# Reading a minibinder interface, edit by edit

How do you hold on to a protein surface made mostly of polar and charged groups? Water already suits such groups well, so a binder has to repay each one it buries with a partner of the right kind in the right place. That is our problem on this target, a bacterial ABC-type transport auxiliary lipoprotein component domain-containing protein, where the site combines a loop with neighbouring helices.

Here is the target: MSNTTRRGLLLAAAALPLTACGGLIPQAPPSNIYNLSPKTTFPDSLPRVDWQLVVEEPYAAGGLDSHKIAIYTNPYEVKYYAEARWAERAPRMVQTLLVESFENTGRIVAVGRQSVGLRSDFNLKSDLREFQAVLKEGQAAPEVIIVLQVKLIAQPRQQIVASATFERRAVAKSAGILNVVEAFDDALGKILRDTVAWAMTTAKKE

And here is our starting minibinder, 80 residues long: GWEAVRNIFANYRKQGKTNKQIVAESKVLAAGIVPQSDEQAELKARLKEILDEAEAKLAAGSDDLDDAERKARSVLRRAQ

In silico complex, binder last:
């Protein structure tokens, strides 16, 4: 009895690493990849500008600096959609869409990312503070919230000449991931419009 | 067709058109869509409603097409 128990413990210890290794590495399911849209319409009153703009990649805290789509079901716990991802890290995606939205105005000749040799009159520096769905208890569908803090930096002096914070919300039509992504697209489209219109009406070369 | 309406929203600023001109042209292009299913017929009718509302809002003093752009994008994606 005691020798069998001691032999069983030794055999279990020897087998445990093999069993644990084999059983503890599950395969992740494939993820659907989602893109969001640049803004394509603007007020007719939007000014034409002759200055050049560099759009810096937004800063984002580590929970948002990823391809993962964030959802909060209570104020203390962030979760991520298991089978859905952004095509790029969220701050990079927002940078790309900002550049495209500025271009889509047709009223600014030179806008781009941080690049070698580009001389800019202004840099757009930003902080992506919120970029998530929120599903409160008792709600059938989440609400997307996006908060982007922006600064215009005059070059070459590197002076902050203006700042603003834009917050936009959109309620998803249902809890389904496509409807949540559409709510992100809606809220972000408004952030893009706000930022582009603000930058082009506020920045003055002199 | 459907693609012509998509293209006018995406490229309107390159042509120098006002928001009123974009809506007027989009309405002409949308009217020319030949739906190939009952679902597409409903989507065409919905697109007409969106464009009529946009036209009315612009006439009442609205200064952009933000709502029309987002609503039309949803219709145009589902019409694929």
């Amino acid at each position: 009895m005691s020798n069998t128990t001691r032999r069983g413990l030794l055999l279990a210890a020897a087998a445990l690493p093999l069993t644990a290794c084999g059983g503890l590495i599950p395969q992740a399911p494939p993820s659907n990849i989602y893109n969001l849209s640049p803004k394509t319409t603007f007020p007719d009153s939007l000014p034409r500008v002759d200055w050049q703009l560099v759009v810096e990649e937004p800063y984002a805290a580590g929970g948002l600096d990823s391809h993962k789509i964030a959802i909060y079901t209570n104020p203390y716990e962030v979760k991520y959609y298991a089978e859905a991802r952004w095509a790029e890290r969220a701050p990079r995606m927002v940078q790309t869409l900002l550049v495209e939205s500025f271009e889509n105005t047709g009223r600014i000749v030179a806008v781009g990312r941080q690049s070698v040799g580009l001389r800019s009159d202004f840099n757009l520096k930003s902080d992506l503070r919120e970029f998530q769905a929120v599903l409160k208890e008792g709600q059938a569908a989440p609400e997307v919230i996006i908060v982007l803090q922006v600064k215009l930096i005059a070059q070459p002096r590197q002076q902050i000449v203006a700042s603003a914070t834009f917050e936009r919300r959109a309620v998803a039509k249902s809890a389904g991931i496509l409807n949540v992504v559409e709510a992100f697209d809606d809220a972000l489209g408004k952030i893009l419009r706000d930022t582009v219109a603000w930058a082009m009406t506020t920045a003055k070369k002199e | 067709g459907w693609e012509a309406v998509r293209n006018i929203f995406a490229n309107y600023r390159k042509q120098g058109k006002t928001n009123k001109q974009i809506v007027a042209e989009s309405k002409v292009l949308a009217a020319g869509i030949v739906p190939q299913s009952d679902e597409q017929a409903e989507l065409k009718a919905r697109l007409k409603e969106i464009l009529d509302e946009a036209e009315a809002k612009l006439a009442a003093g609205s200064d952009d097409l933000d709502d029309a752009e987002r609503k039309a994008r949803s219709v145009l994606r589902r019409a694929q």

Every structure and outcome you will meet is computed, and none is measured in an experiment. We make each variant from the running best, initially the starting design, and compare the two.

## 1. E69Q

We assess E69Q, and the binder is predicted to underperform the running best by a wide margin. Glu69, in the binder's fourth helix, forms a salt bridge with target Lys39 and hydrogen bonds to the backbone and side chains of target Thr40 and Thr41. With glutamine, the binder cannot be placed reliably. The amide is about the same size, but it removes the charge and turns an acceptor into a donor, which suggests that this loop needs a carboxylate.

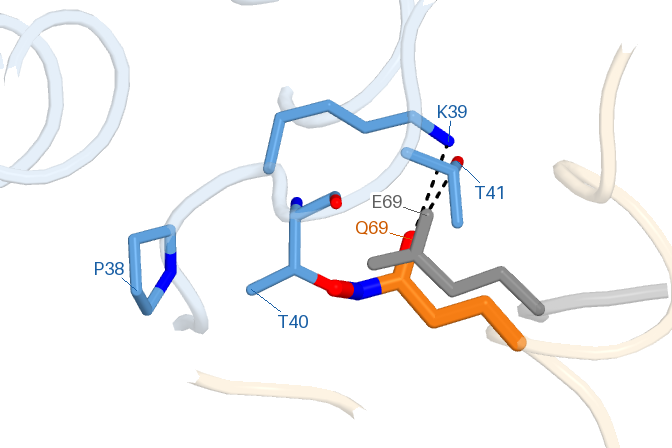
E69Q, with the old side chain in gray, the new one in orange, and target Pro38, Lys39, Thr40 and Thr41 in blue. Only one of the repeated predictions is pictured each time, with dashes for its possible hydrogen bonds; the description keeps to bonds found in a majority of the models.

## 2. E69Y

Here E69Y lowers predicted binding. Tyrosine rests against target Thr41 but makes none of glutamate's polar contacts. The binder shifts: its Asp64 picks up target Lys39, while its Arg73 stops packing against target Ser37. Losing the carboxylate is again the likely cost, though the contacts do not settle why tyrosine suffers less than glutamine.

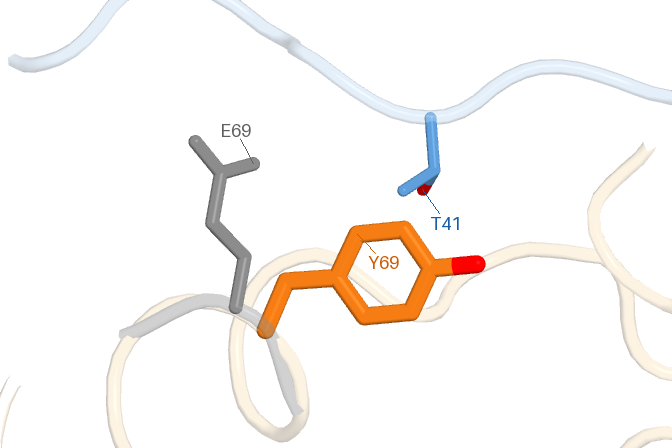
E69Y beside target Thr41, with the old binder laid onto the new pose.

## 3. A4G

If we make A4G, binding is expected to be essentially untouched. Position 4, in the binder's first helix, has no lasting contact with the target as either alanine or glycine. Glycine can loosen a helix, but no clear penalty appears, and we keep the starting design.

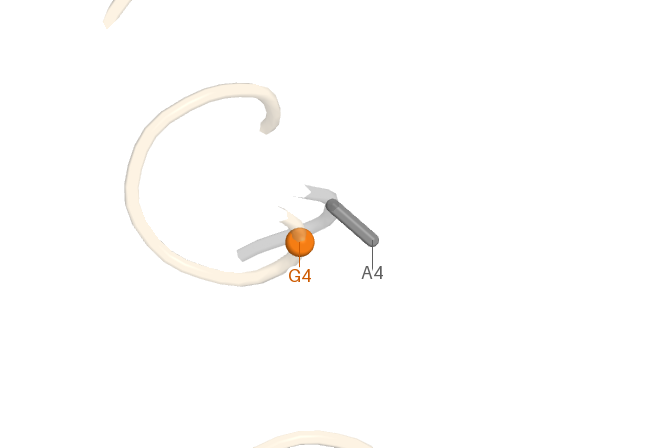
A4G, with no target residue near enough to be drawn.

## 4. E69K

We evaluate E69K, and this binder is predicted to bind far more weakly than the running best. No dependable arrangement of the complex emerges. Lysine would bring a positive charge toward target Lys39, and it cannot accept the threonine hydrogen bonds as glutamate does, so both effects plausibly contribute.

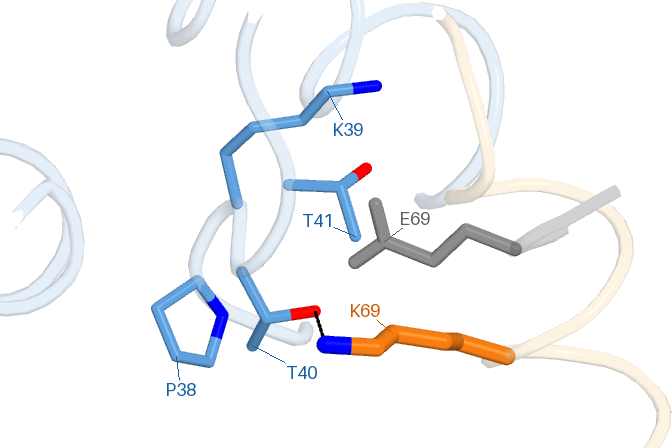
E69K with target Pro38, Lys39, Thr40 and Thr41.

## 5. D63W and L65N

Of the two, the running best and the variant with D63W and L65N, the better predicted binder is the running best, by far. Both positions lie in the loop before the binder's fourth helix. There Asp63 makes a backbone-to-backbone hydrogen bond with target Asp44, and Leu65 leans on target Thr41. The variant's placement is uncertain. A bulky tryptophan might disturb the loop, or asparagine might forfeit leucine's nonpolar contact, but we cannot separate the edits.

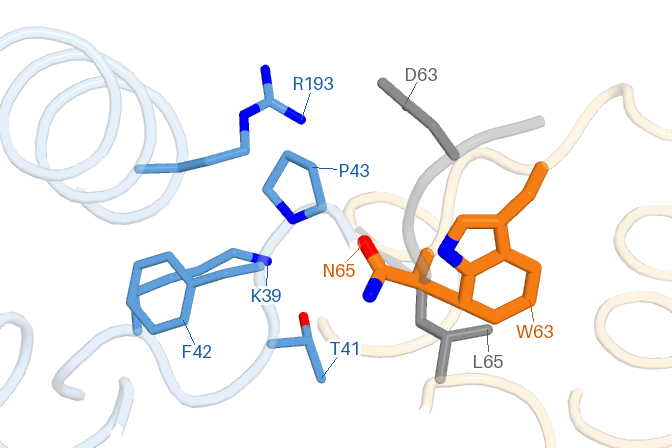
D63W and L65N with target Lys39, Thr41, Phe42, Pro43 and Arg193.

## 6. D64Q

With D64Q on the binder, predicted affinity falls sharply relative to the running best. Asp64, in that same binder loop, sits against target Pro43 and forms a salt bridge with target Arg193. Glutamine leaves us without a trustworthy pose. It is longer and neutral, so the lost charge pair is a reasonable explanation.

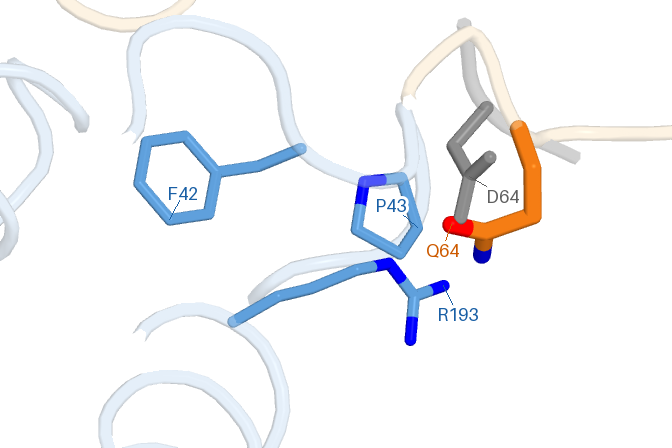
D64Q laid onto the earlier design's pose, near target Phe42, Pro43 and Arg193.

## 7. F9W

We assess F9W, and the modelled binder performs like the running best. Phe9, in the binder's first helix, touches target Thr41. Tryptophan keeps that contact and adds a hydrogen bond from its backbone to target Thr40. Either aromatic ring seems acceptable, and we stay with phenylalanine.

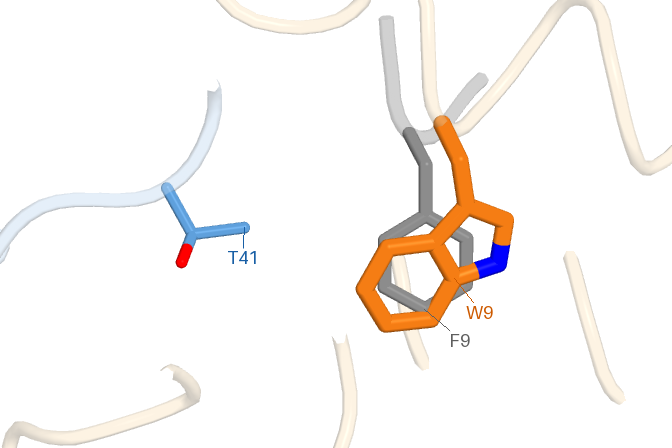
F9W beside target Thr41.

## 8. N19D

Here N19D greatly lowers computed binding. Asn19, in the binder's second helix, hydrogen bonds to the backbone of target Phe42 and holds target Asp44 through both backbone and side chain. With aspartate, no convincing complex appears. The likely trouble is that a side-chain donor disappears just as a negative charge arrives beside Asp44.

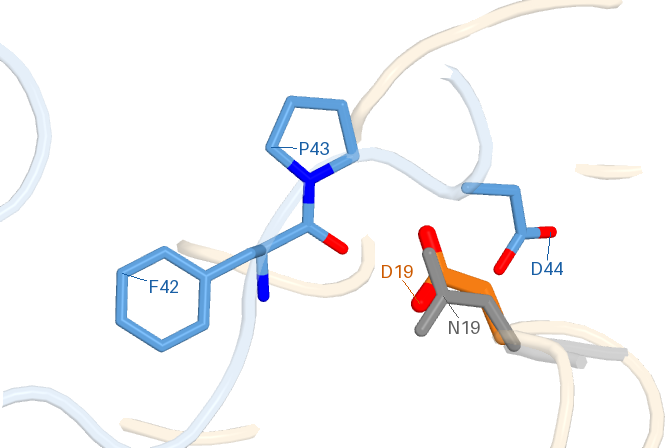
N19D laid onto the earlier design's pose, near target Phe42, Pro43 and Asp44.

## 9. N19Y and D63L

If we make N19Y and D63L together, binding is expected to be severely compromised. Both original binder residues hydrogen bond to target Asp44, and the variant has no well-defined position on the target. Tyrosine probably cannot reproduce asparagine's compact bonding geometry, and leucine may alter the binder's loop, but neither can be blamed alone.

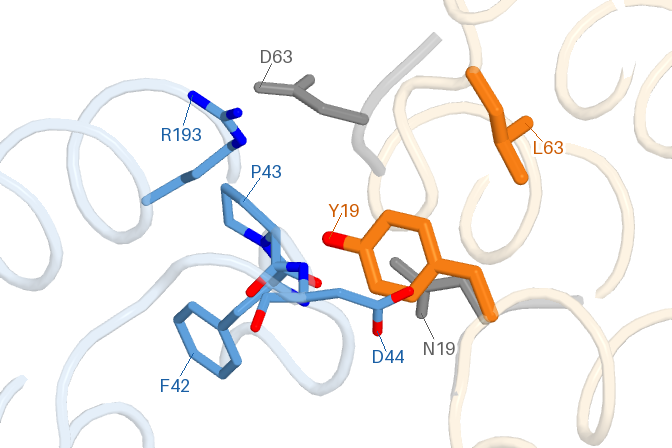
N19Y and D63L laid onto the earlier design's pose, near target Phe42, Pro43, Asp44 and Arg193.

## 10. R13N

We evaluate R13N, and this binder is predicted to bind more strongly than the running best. Arg13, in the binder's first helix, simply lies against target Thr105. Asparagine keeps that contact, also meets target Asn104, and hydrogen bonds to the Asn104 backbone. A shorter, neutral side chain appears to fit better here. We carry R13N forward.

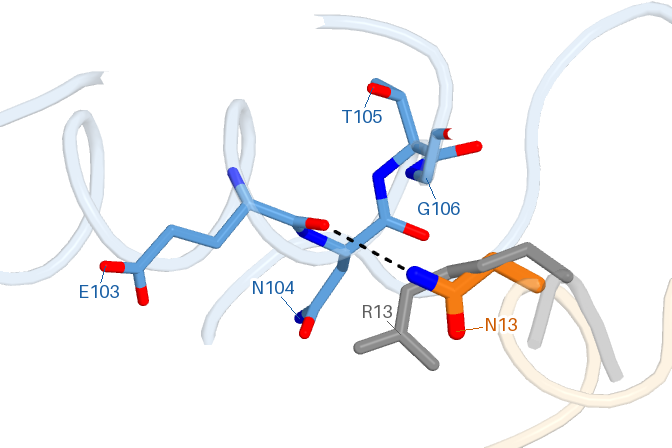
R13N with target Glu103, Asn104, Thr105 and Gly106.

## 11. N13S

Of the two, the running best and the N13S variant, the better predicted binder is the variant, by a large margin. Serine gives up asparagine's hydrogen bond and only grazes target Thr40, Thr41, Phe42, Asn104 and Thr105. Meanwhile, binder Lys14 settles against target Asn104, while binder Tyr12 and Asp66 lose their packing against target Thr40 and Lys39, respectively.

Those contacts alone do not explain the gain. But notice the order: arginine, asparagine, serine, each smaller and each better. Perhaps a small residue lets this helix sit more comfortably against the target. N13S joins the running best.

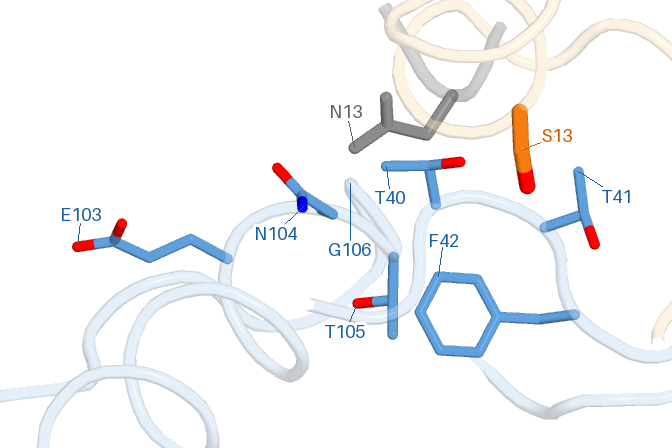
N13S with target Thr40 through Phe42 and Glu103 through Gly106.

## 12. A4G and R70S

With A4G and R70S on the binder, predicted affinity increases relative to the running best. Position 4 still makes no persistent contact. Arg70, in the binder's fourth helix, forms a salt bridge with target Asp186 but also lies near the positive target Lys190. Serine hydrogen bonds to Asp186 without that repulsion, which may be the better trade. Elsewhere, binder Asp66 loses its salt bridge to target Lys39, and binder Arg78 approaches the like charge of target Lys173.

Since A4G alone changes little in the starting design, R70S is the likelier cause, although it is not tested alone. Both edits go forward.

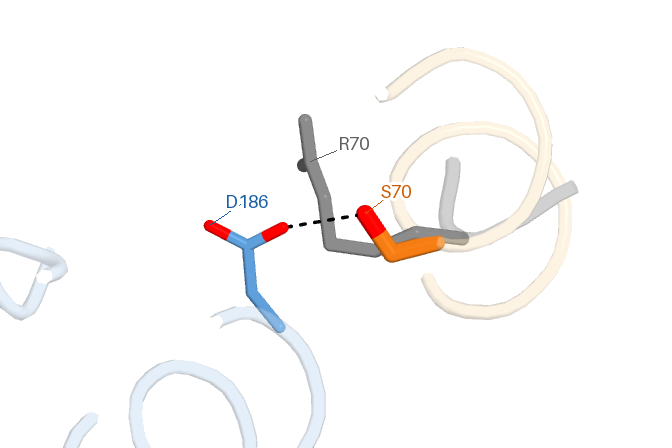
R70S beside target Asp186.

## 13. D63E

We assess D63E, and the binder is predicted to perform much like the running best. By now, binder Asp63 touches target Pro43 and hydrogen bonds with target Asp44 and Ser45, though it sits near Asp44's negative charge. Glutamate retains only hydrogen bonding to Ser45 but escapes that repulsion, so the effects may cancel. We keep Asp63.

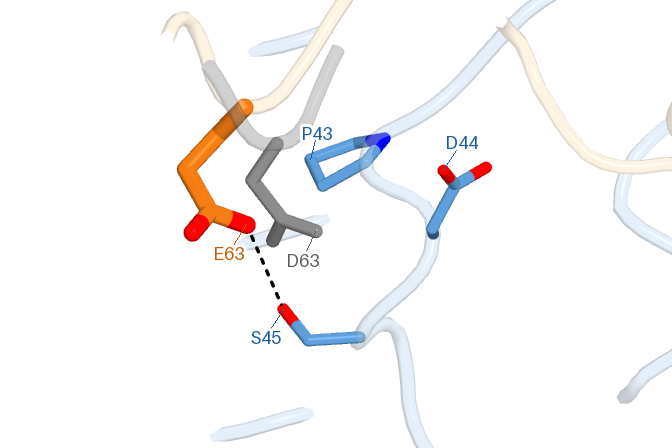
D63E with target Pro43, Asp44 and Ser45.

## 14. F9Q

Here F9Q lowers predicted binding steeply. Both residues hydrogen bond through their backbone to target Thr40. Elsewhere, binder Asp63 loses its bond to the backbone of target Ser45, but binder Ser13, Lys14 and Asp66 gain polar contacts, so the interface offers no clear explanation. Given that tryptophan is tolerated earlier, an aromatic ring may support the binder's own packing. Phe9 stays.

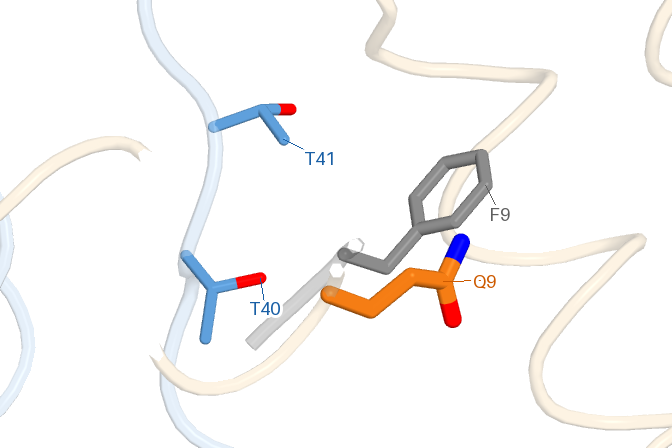
F9Q with target Thr40 and Thr41.

## 15. D67Q

If we make D67Q, binding is expected to suffer badly. In the binder's loop, both aspartate and glutamine merely brush target Asp186 and Lys190, and binder Asp66 even regains contacts with target Lys39 and Arg193. The contacts leave this loss unexplained. Aspartate might stabilize the start of the fourth helix or attract Lys190 from a distance. We retain Asp67.

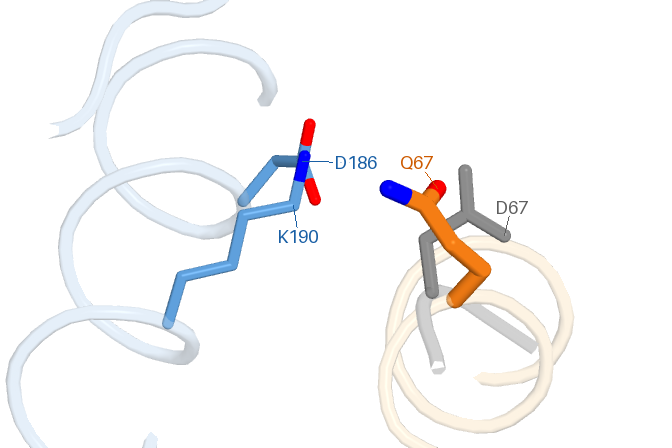
D67Q with target Asp186 and Lys190.

## 16. G32S

We evaluate G32S, and this binder is predicted to bind about as strongly as the running best. Position 32, in the binder's second helix, has no consistent target contact before or after. Binder Asp66 and Asp67 gain salt bridges to target Lys39 and Lys190, respectively, without a clear benefit, so we keep glycine.

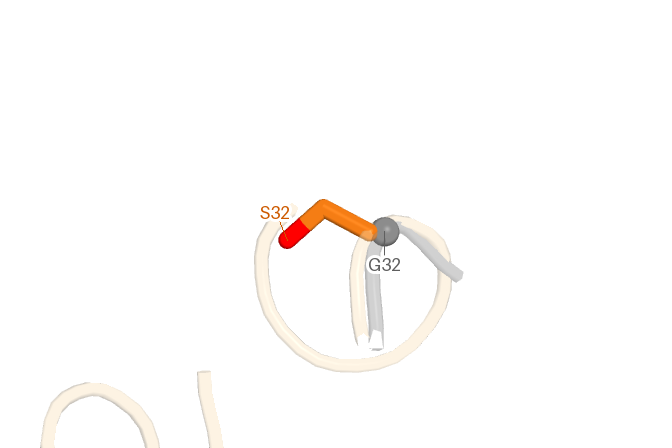
G32S, with no target residue close enough to appear.

## The final design

The overall best is variant 12, which differs from the start by A4G, R13S and R70S. It is predicted to bind far better than the starting design, and its interface is modelled with confidence.

Here is its sequence: GWEGVRNIFANYSKQGKTNKQIVAESKVLAAGIVPQSDEQAELKARLKEILDEAEAKLAAGSDDLDDAESKARSVLRRAQ

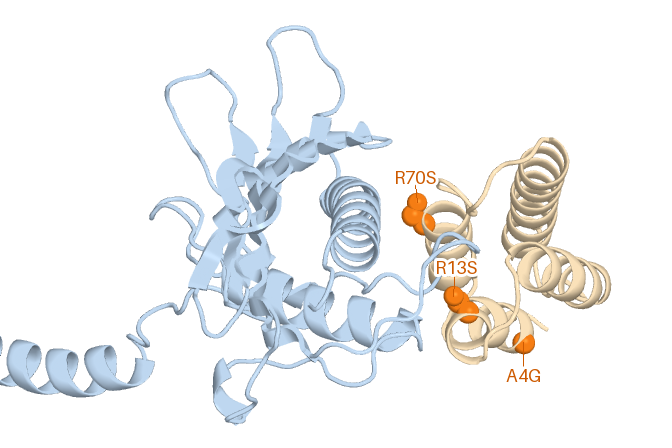
The whole final complex, with the target in pale blue, the binder in pale orange, and side chains that differ from the start as orange spheres.

So what does this target want? The predictions favor precise polar partners for its loop from Lys39 to Ser45. On the binder, that means glutamate at 69 for target Lys39, Thr40 and Thr41, asparagine at 19 for target Phe42 and Asp44, and aspartate at 64 for target Pro43 and nearby Arg193. Binder Asp63 and Leu65 also meet this loop, though their individual importance is less certain. Binder Arg73, Arg77 and Arg78 pair with the target's Asp185 or Glu182, but no edit tests them.

The predictions also favor a small serine at binder position 13 and probably at 70, an aromatic ring at 9, and aspartate at 67. They argue against removing the negative charge at 64, 67 or 69, adding one at 19, or trading the ring at 9 for an amide. At this site, a side chain of similar shape is no safe substitute when its charge and hydrogen bonding differ.